Nanobody substitutions against the mRNA interferase PemK

A phenylalanine on a strand of PemK, an mRNA interferase from Pseudomonadota, marked the site covered by this 124-residue nanobody. Every structure and binding effect described here was a computational prediction, and none was measured.

Target sequence: MRGDLVTVAMQGDFGKPRPALVIQANQFSEHTSVTVLPVTSTLVAAPLLRITVQPTAENGLQKPSQVMLDKTMTLKREKIGPTFGHIGVDSMVEVERCLAVFLGIAN

Starting nanobody: EVQLVESGGGLVQPGGSLRLSCAASGFSLGWYNMSWVRQAPGKGLEWIGRIGVFGGTYYNPSLESLVTISRDNSKNTLYLQMNSLRAEDTATYYCAREDSRRFRPYSVEGLDVWGQGTTVTVSS

Numbering ran sequentially along each chain, with no antibody scheme. The target's phenylalanine, Phe84, initially met binder residues Asn33 in CDR1, Val53 and Phe54 in CDR2, and Phe103 in CDR3. Binder Trp31 lay against target Thr7, Val8, Ala9, Pro17 and Pro82, while binder Arg50, Tyr58 and Tyr106 gathered around the target's helical Ala57. Each step was made on, and compared with, the best design so far, called the reference.

Step 1 put F54N+Y106W on the binder; predicted affinity decreased relative to the reference. Binder Phe54 had touched target Thr7, Pro17, Arg18, Pro19 and Phe84, and binder Tyr106 had touched target Ala57. The variant could not be placed reliably. A small amide was probably a poor replacement for a ring on this largely nonpolar patch, though neither substitution was tested alone.

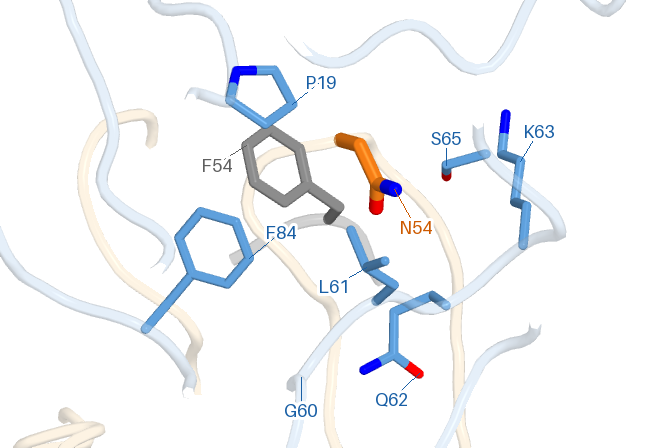
F54N, with the old side chain gray, the new one orange, and target residues including Pro19, Gln62 and Phe84 blue. Each close-up shows one of several predicted models, with close polar atoms joined by dashes; the text counts only contacts that most of the models share.

In step 2, the binder with S100G+P105L was a far stronger predicted hit and became the reference. In CDR3, Gly100 gave up serine's packing against target Pro82 but added a backbone-to-backbone hydrogen bond with target Thr83. Leu105 settled on target Ala57, which proline had only grazed, while binder Tyr106 left it. Glycine may have let the main chains approach more closely, but the credit belonged to the pair.

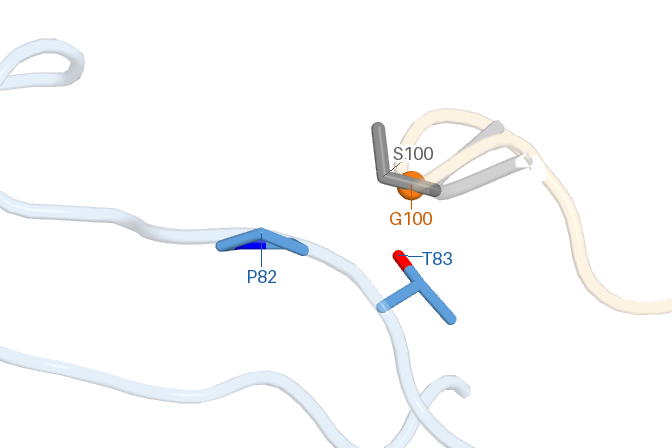
S100G beside target Pro82 and Thr83.

As far as predicted binding went, Y58A in step 3 was detrimental, and it was dropped. This CDR2 tyrosine had hydrogen-bonded to the backbone of target Thr56 and rested on Thr56 and Ala57. Alanine kept no lasting contact, presumably because a methyl group could not reach that surface.

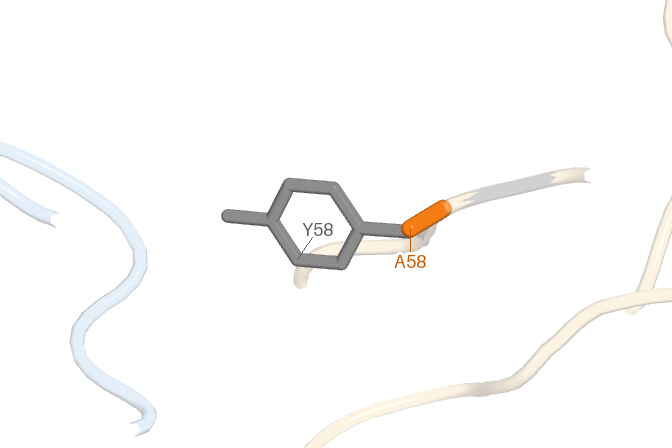
Y58A, with the old binder laid onto the new pose and no target residue near enough to draw.

Step 4 set G30N+L105P+S107T+V108P against the reference, and computed binding was a tie. Asn30 in CDR1 gained a hydrogen bond to the backbone of target Gly15, whereas Pro105 lost leucine's contact with target Ala57. Binder positions 107 and 108 had no stable contact before or after. Binder Phe54 picked up target Thr7, and binder Phe103 picked up target Thr83 and His86. Gains may have offset the loss, and the reference stayed.

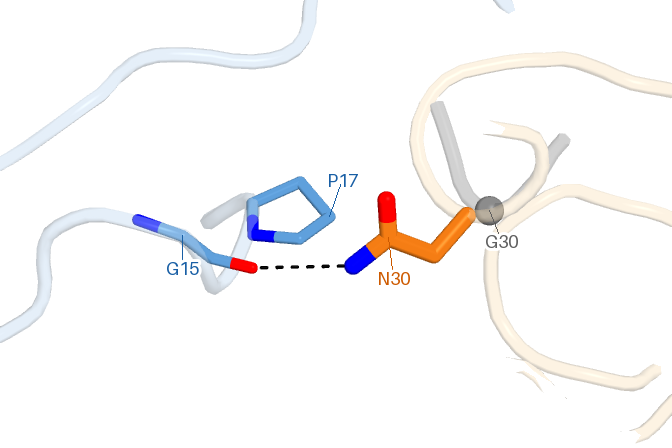
G30N beside target Gly15 and Pro17.

A quick pass on N33Y+R50Q+Y58A+G100L in step 5 suggested severe harm to predicted binding. Binder Asn33, Arg50, Tyr58 and Gly100 had hydrogen-bonded to the target backbone at Phe84, Ala57, Thr56 and Thr83, respectively. No dependable pose remained. Such bonds need precise distances and angles, so disturbing them together probably compounded the known cost of Y58A.

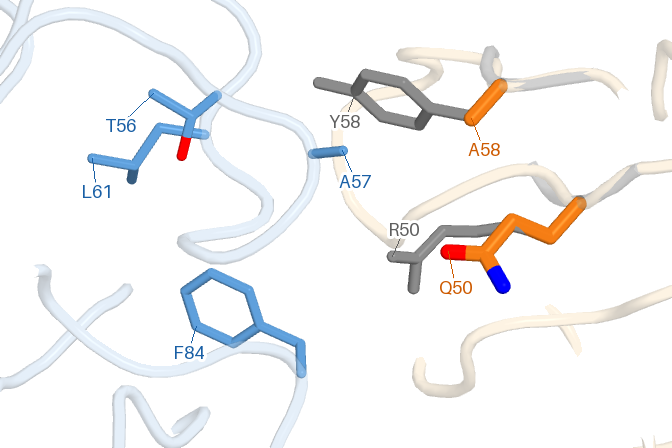
Y58A and R50Q laid onto the earlier design's pose, near target Thr56, Ala57, Leu61 and Phe84.

Step 6 put N33I+F54H+L105Y+Y106W on the binder; expected affinity fell far below the reference. The new contacts were uncertain. Isoleucine could not supply the side-chain hydrogen bond that binder Asn33 made to target Phe84, and histidine was more polar than the ring that had covered target Pro17 through Pro19. Either could have mattered, as could the added bulk in CDR3, where Leu105 had met target Ala57.

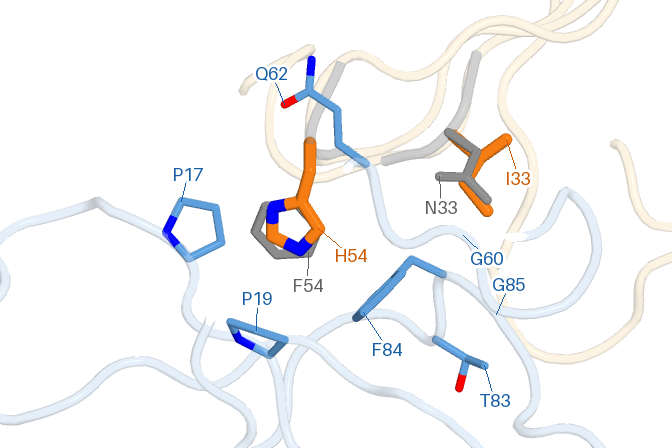
F54H and N33I laid onto the earlier design's pose, with target residues including Pro17, Pro19 and Phe84.

In step 7, the binder with V53P was a much stronger hit in the prediction and became the reference. Proline kept valine's contacts with target Thr7 and Phe84 but gave up Pro17. Binder Phe54 gained target Thr7, while binder Tyr58 lost its bond and packing to target Thr56. The contacts did not explain so large a gain. Proline restricts the backbone and may have held CDR2 in a favorable shape.

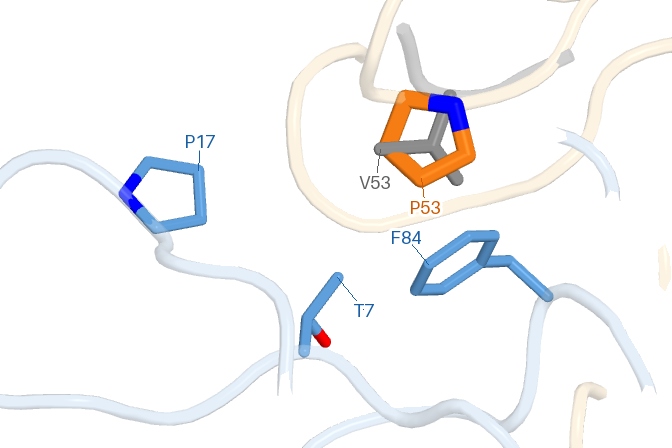
V53P among target Thr7, Pro17 and Phe84.

For modelled binding to the target, S28A+G56A+G100S+R101G in step 8 was neutral, and it was not kept. Ala56 in CDR2 packed against target Gln62, which glycine had only brushed. Ser100 recovered target Pro82 and still bonded to target Thr83, though no longer backbone to backbone. Binder positions 28 and 101 stayed out of steady contact. Binder Tyr58 regained target Thr56, and binder Phe103 lost target Gly85. Serine at 100 therefore seemed tolerable in this company.

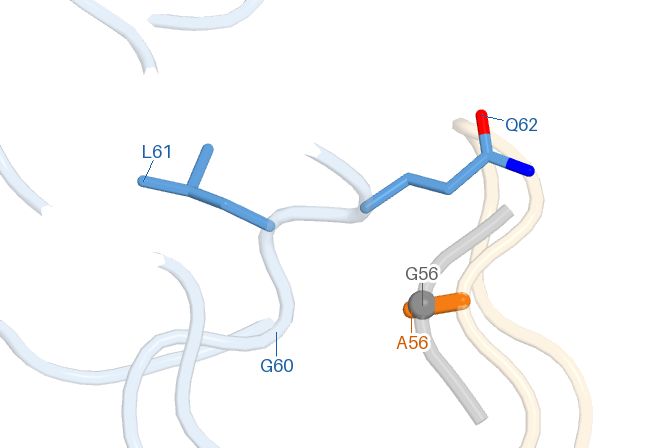
G56A beside target Gly60, Leu61 and Gln62.

Step 9 compared G30D+Y58L with the reference: a predicted tie, so the reference stood. Asp30 rested on target Pro17 more fully than glycine had, and Leu58 preserved tyrosine's contact with target Ala57, although binder Leu105 lost its own. Read alongside Y58A, this suggested that position 58 needed nonpolar reach more than an aromatic ring.

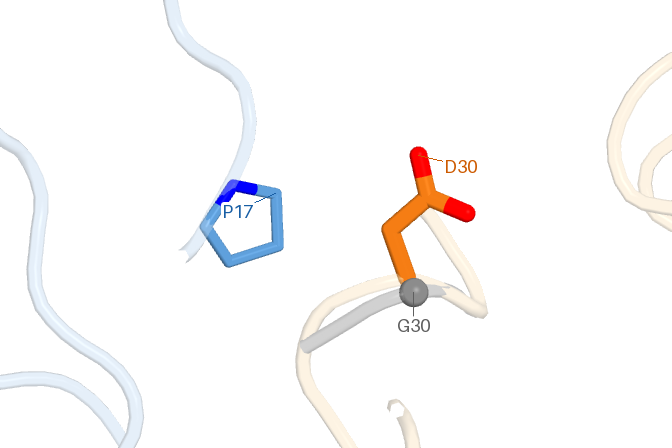
G30D beside target Pro17.

On a quick pass in step 10, N33L+G56S seemed to hurt computed binding. Leu33 still lay against target Phe84 but lost asparagine's hydrogen bond to its backbone. Ser56 packed against target Gly60, previously a glancing contact. The missing bond was a plausible cause, since leucine is similar in size but has no polar group; serine's share remained unknown.

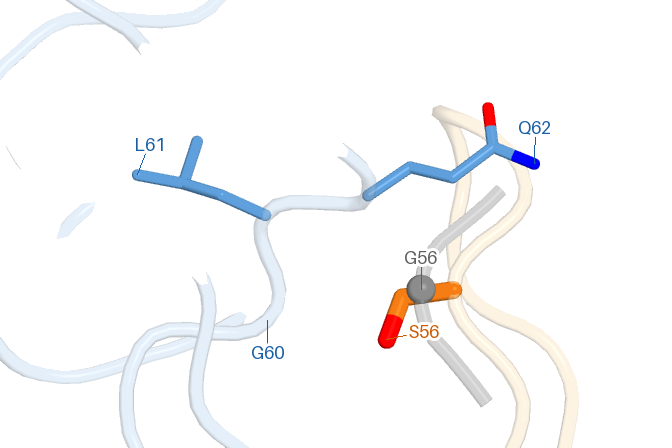
G56S beside target Gly60, Leu61 and Gln62.

Step 11 put N33L+G100Q on the binder; predicted affinity decreased sharply relative to the reference. Leu33 again lacked the bond to target Phe84. Gln100 touched target Pro82 but lost glycine's main-chain bond with target Thr83, and binder Leu105 came away from target Ala57. Releasing neighboring anchors on the same target strand probably explained the larger loss.

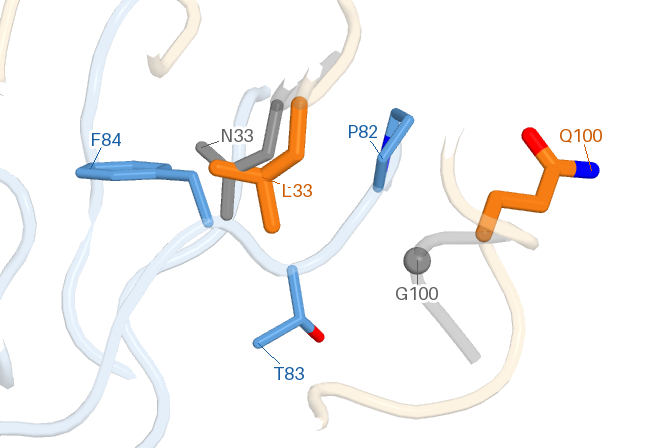
G100Q and N33L along target Pro82, Thr83 and Phe84.

In step 12, the binder with G30V+Y32W+P53H+G55Y was a far weaker predicted hit, with no trustworthy placement. Binder Tyr32 had leaned on target Pro82, and binder Pro53 on target Thr7 and Phe84, while the glycines had only skimmed the surface. Every substitution added bulk, so crowding or distortion of CDR1 and CDR2 was plausible, with no single culprit identifiable.

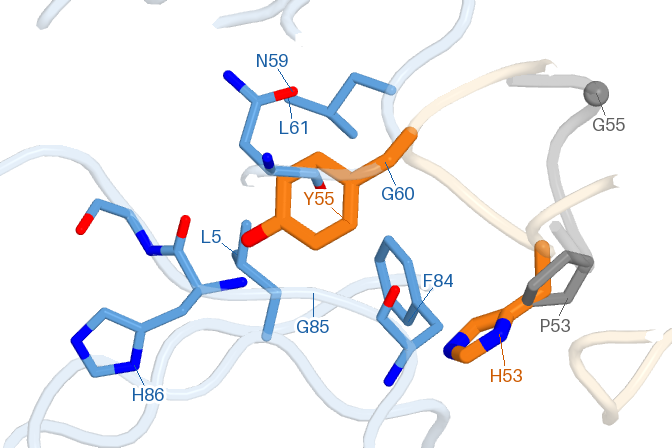
P53H and G55Y laid onto the earlier design's pose, with target residues including Gly60, Leu61 and Phe84.

As far as expected binding went, G30D+G56A+Y58L+R104S in step 13 was beneficial, and this variant became the reference. Asp30 met target Pro17, and Ala56 met target Gly60 and Gln62, firming up the faint contacts of the glycines. Leu58 retained target Ala57. Position 104 in CDR3 had no stable contact as arginine or serine. The other substitutions had all appeared in ties, so the gain could have come from combining them or from an indirect effect of R104S.

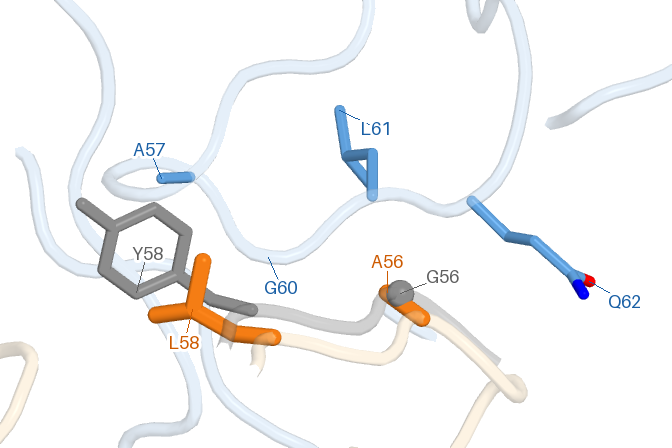
G56A and Y58L near target Ala57, Gly60, Leu61 and Gln62.

Step 14 set G55S+L105W against the reference, and the predicted advantage went to the reference. Gly55 in CDR2 had made a backbone hydrogen bond to target Gln62, which serine scarcely reached. Leu105 had covered target Ala57 and Glu58, whereas tryptophan kept only Glu58. Binder Phe103 lost target Glu58, although binder Ala56 gained target Leu61. The loop may have needed glycine's flexibility, or the indole may have fitted the helix poorly.

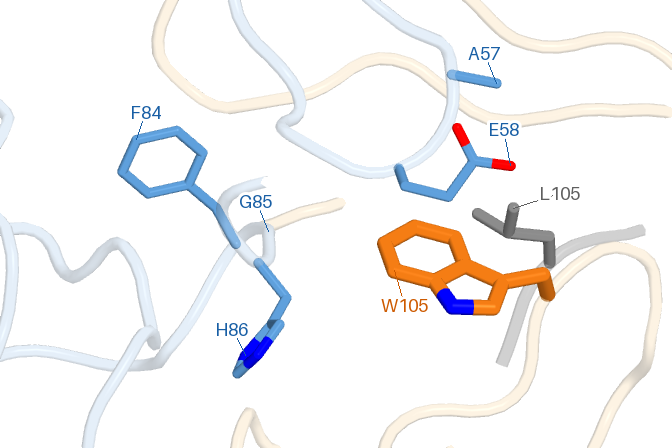
L105W with target residues including Ala57, Glu58 and Phe84.

A quick pass on W31I+F54W in step 15 pointed to weaker modelled binding. Ile31 in CDR1 kept packing against target Thr7, Pro17 and Pro82, but lost Val8, Ala9, Gly81 and the backbone hydrogen bond to Thr7. Trp54 reached only the partners phenylalanine already had. Binder Asp30 and Ala56 also lost target Pro17 and Gly60, respectively. The smaller footprint at position 31 looked the likelier cause.

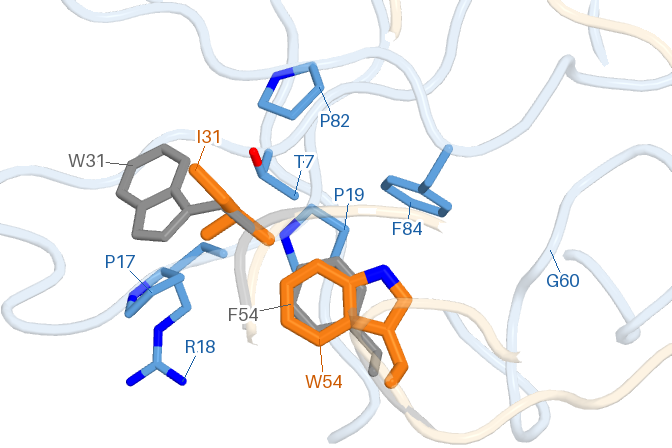
F54W and W31I with target residues including Thr7, Pro17, Pro82 and Phe84.

Step 16 put W31T on the binder; computed affinity dropped far below the reference. Threonine held only target Pro17 and Pro82, giving up Thr7, Val8, Ala9 and Gly81, along with the backbone hydrogen bond. This single substitution isolated the value of binder Trp31, whose broad indole apparently bridged a surface that a short polar side chain could not span.

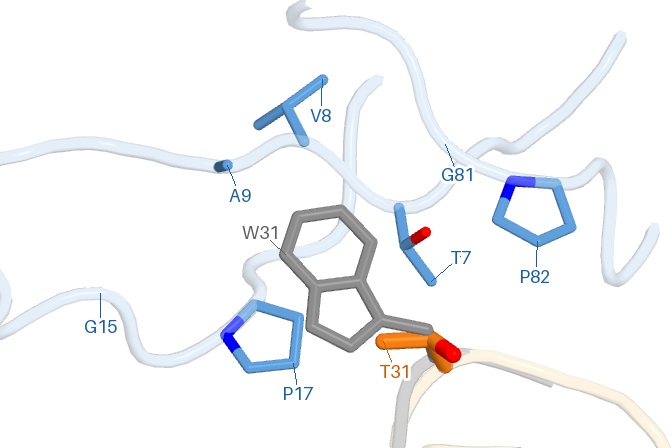
W31T with target residues including Thr7, Val8, Ala9, Pro17 and Pro82.

In step 17, the binder with W31M+P53D was predicted to be a much weaker hit than the reference, and its pose was unresolved. Flexible methionine lacked the flat face that tryptophan had spread over the target. Aspartate removed proline's constraint and introduced a charge where the binder had met target Thr7 and Phe84. Either change could have contributed.

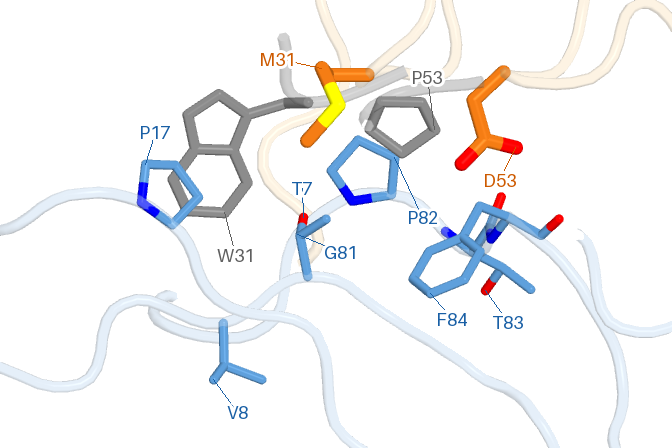
W31M and P53D laid onto the earlier design's pose, with target residues including Thr7, Pro17, Pro82 and Phe84.

The best design overall came from step 13 and carried G30D+V53P+G56A+Y58L+S100G+R104S+P105L. It was predicted to bind far better than the starting nanobody, and its interface was modelled with confidence.

Final nanobody: EVQLVESGGGLVQPGGSLRLSCAASGFSLDWYNMSWVRQAPGKGLEWIGRIGPFGATLYNPSLESLVTISRDNSKNTLYLQMNSLRAEDTATYYCAREDGRRFSLYSVEGLDVWGQGTTVTVSS

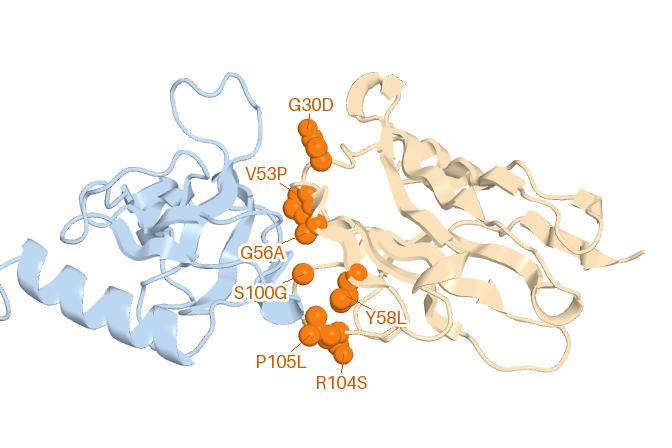
The whole final complex, with the target pale blue, the binder pale orange, and side chains that differ from the start as orange spheres.

The predictions favored aromatic cover over the target's proline-lined surface: binder Trp31 across target Thr7 to Ala9, Pro17 and Pro82, binder Tyr32 on target Pro82, and binder Phe54 and Phe103 around target Phe84. Proline at binder position 53 gave the clearest gain from a single substitution. The favored designs also held the target strand through hydrogen bonds, from the amide of binder Asn33 to target Phe84 and from a small residue at binder position 100, glycine or possibly serine, to target Thr83.

At the rim, the predictions favored binder Gly55 and Ala56 beside the target's Gly60 to Gln62 loop, and accepted leucines at 58 and 105 against the helix and aspartate at 30. They argued directly against cutting Trp31 down to threonine or position 58 to alanine. On the less certain evidence of combined substitutions, they also disfavored replacing Asn33 or Phe54, placing charge or bulk at 53, and putting large side chains at 55 or 100 or aromatic ones at 105.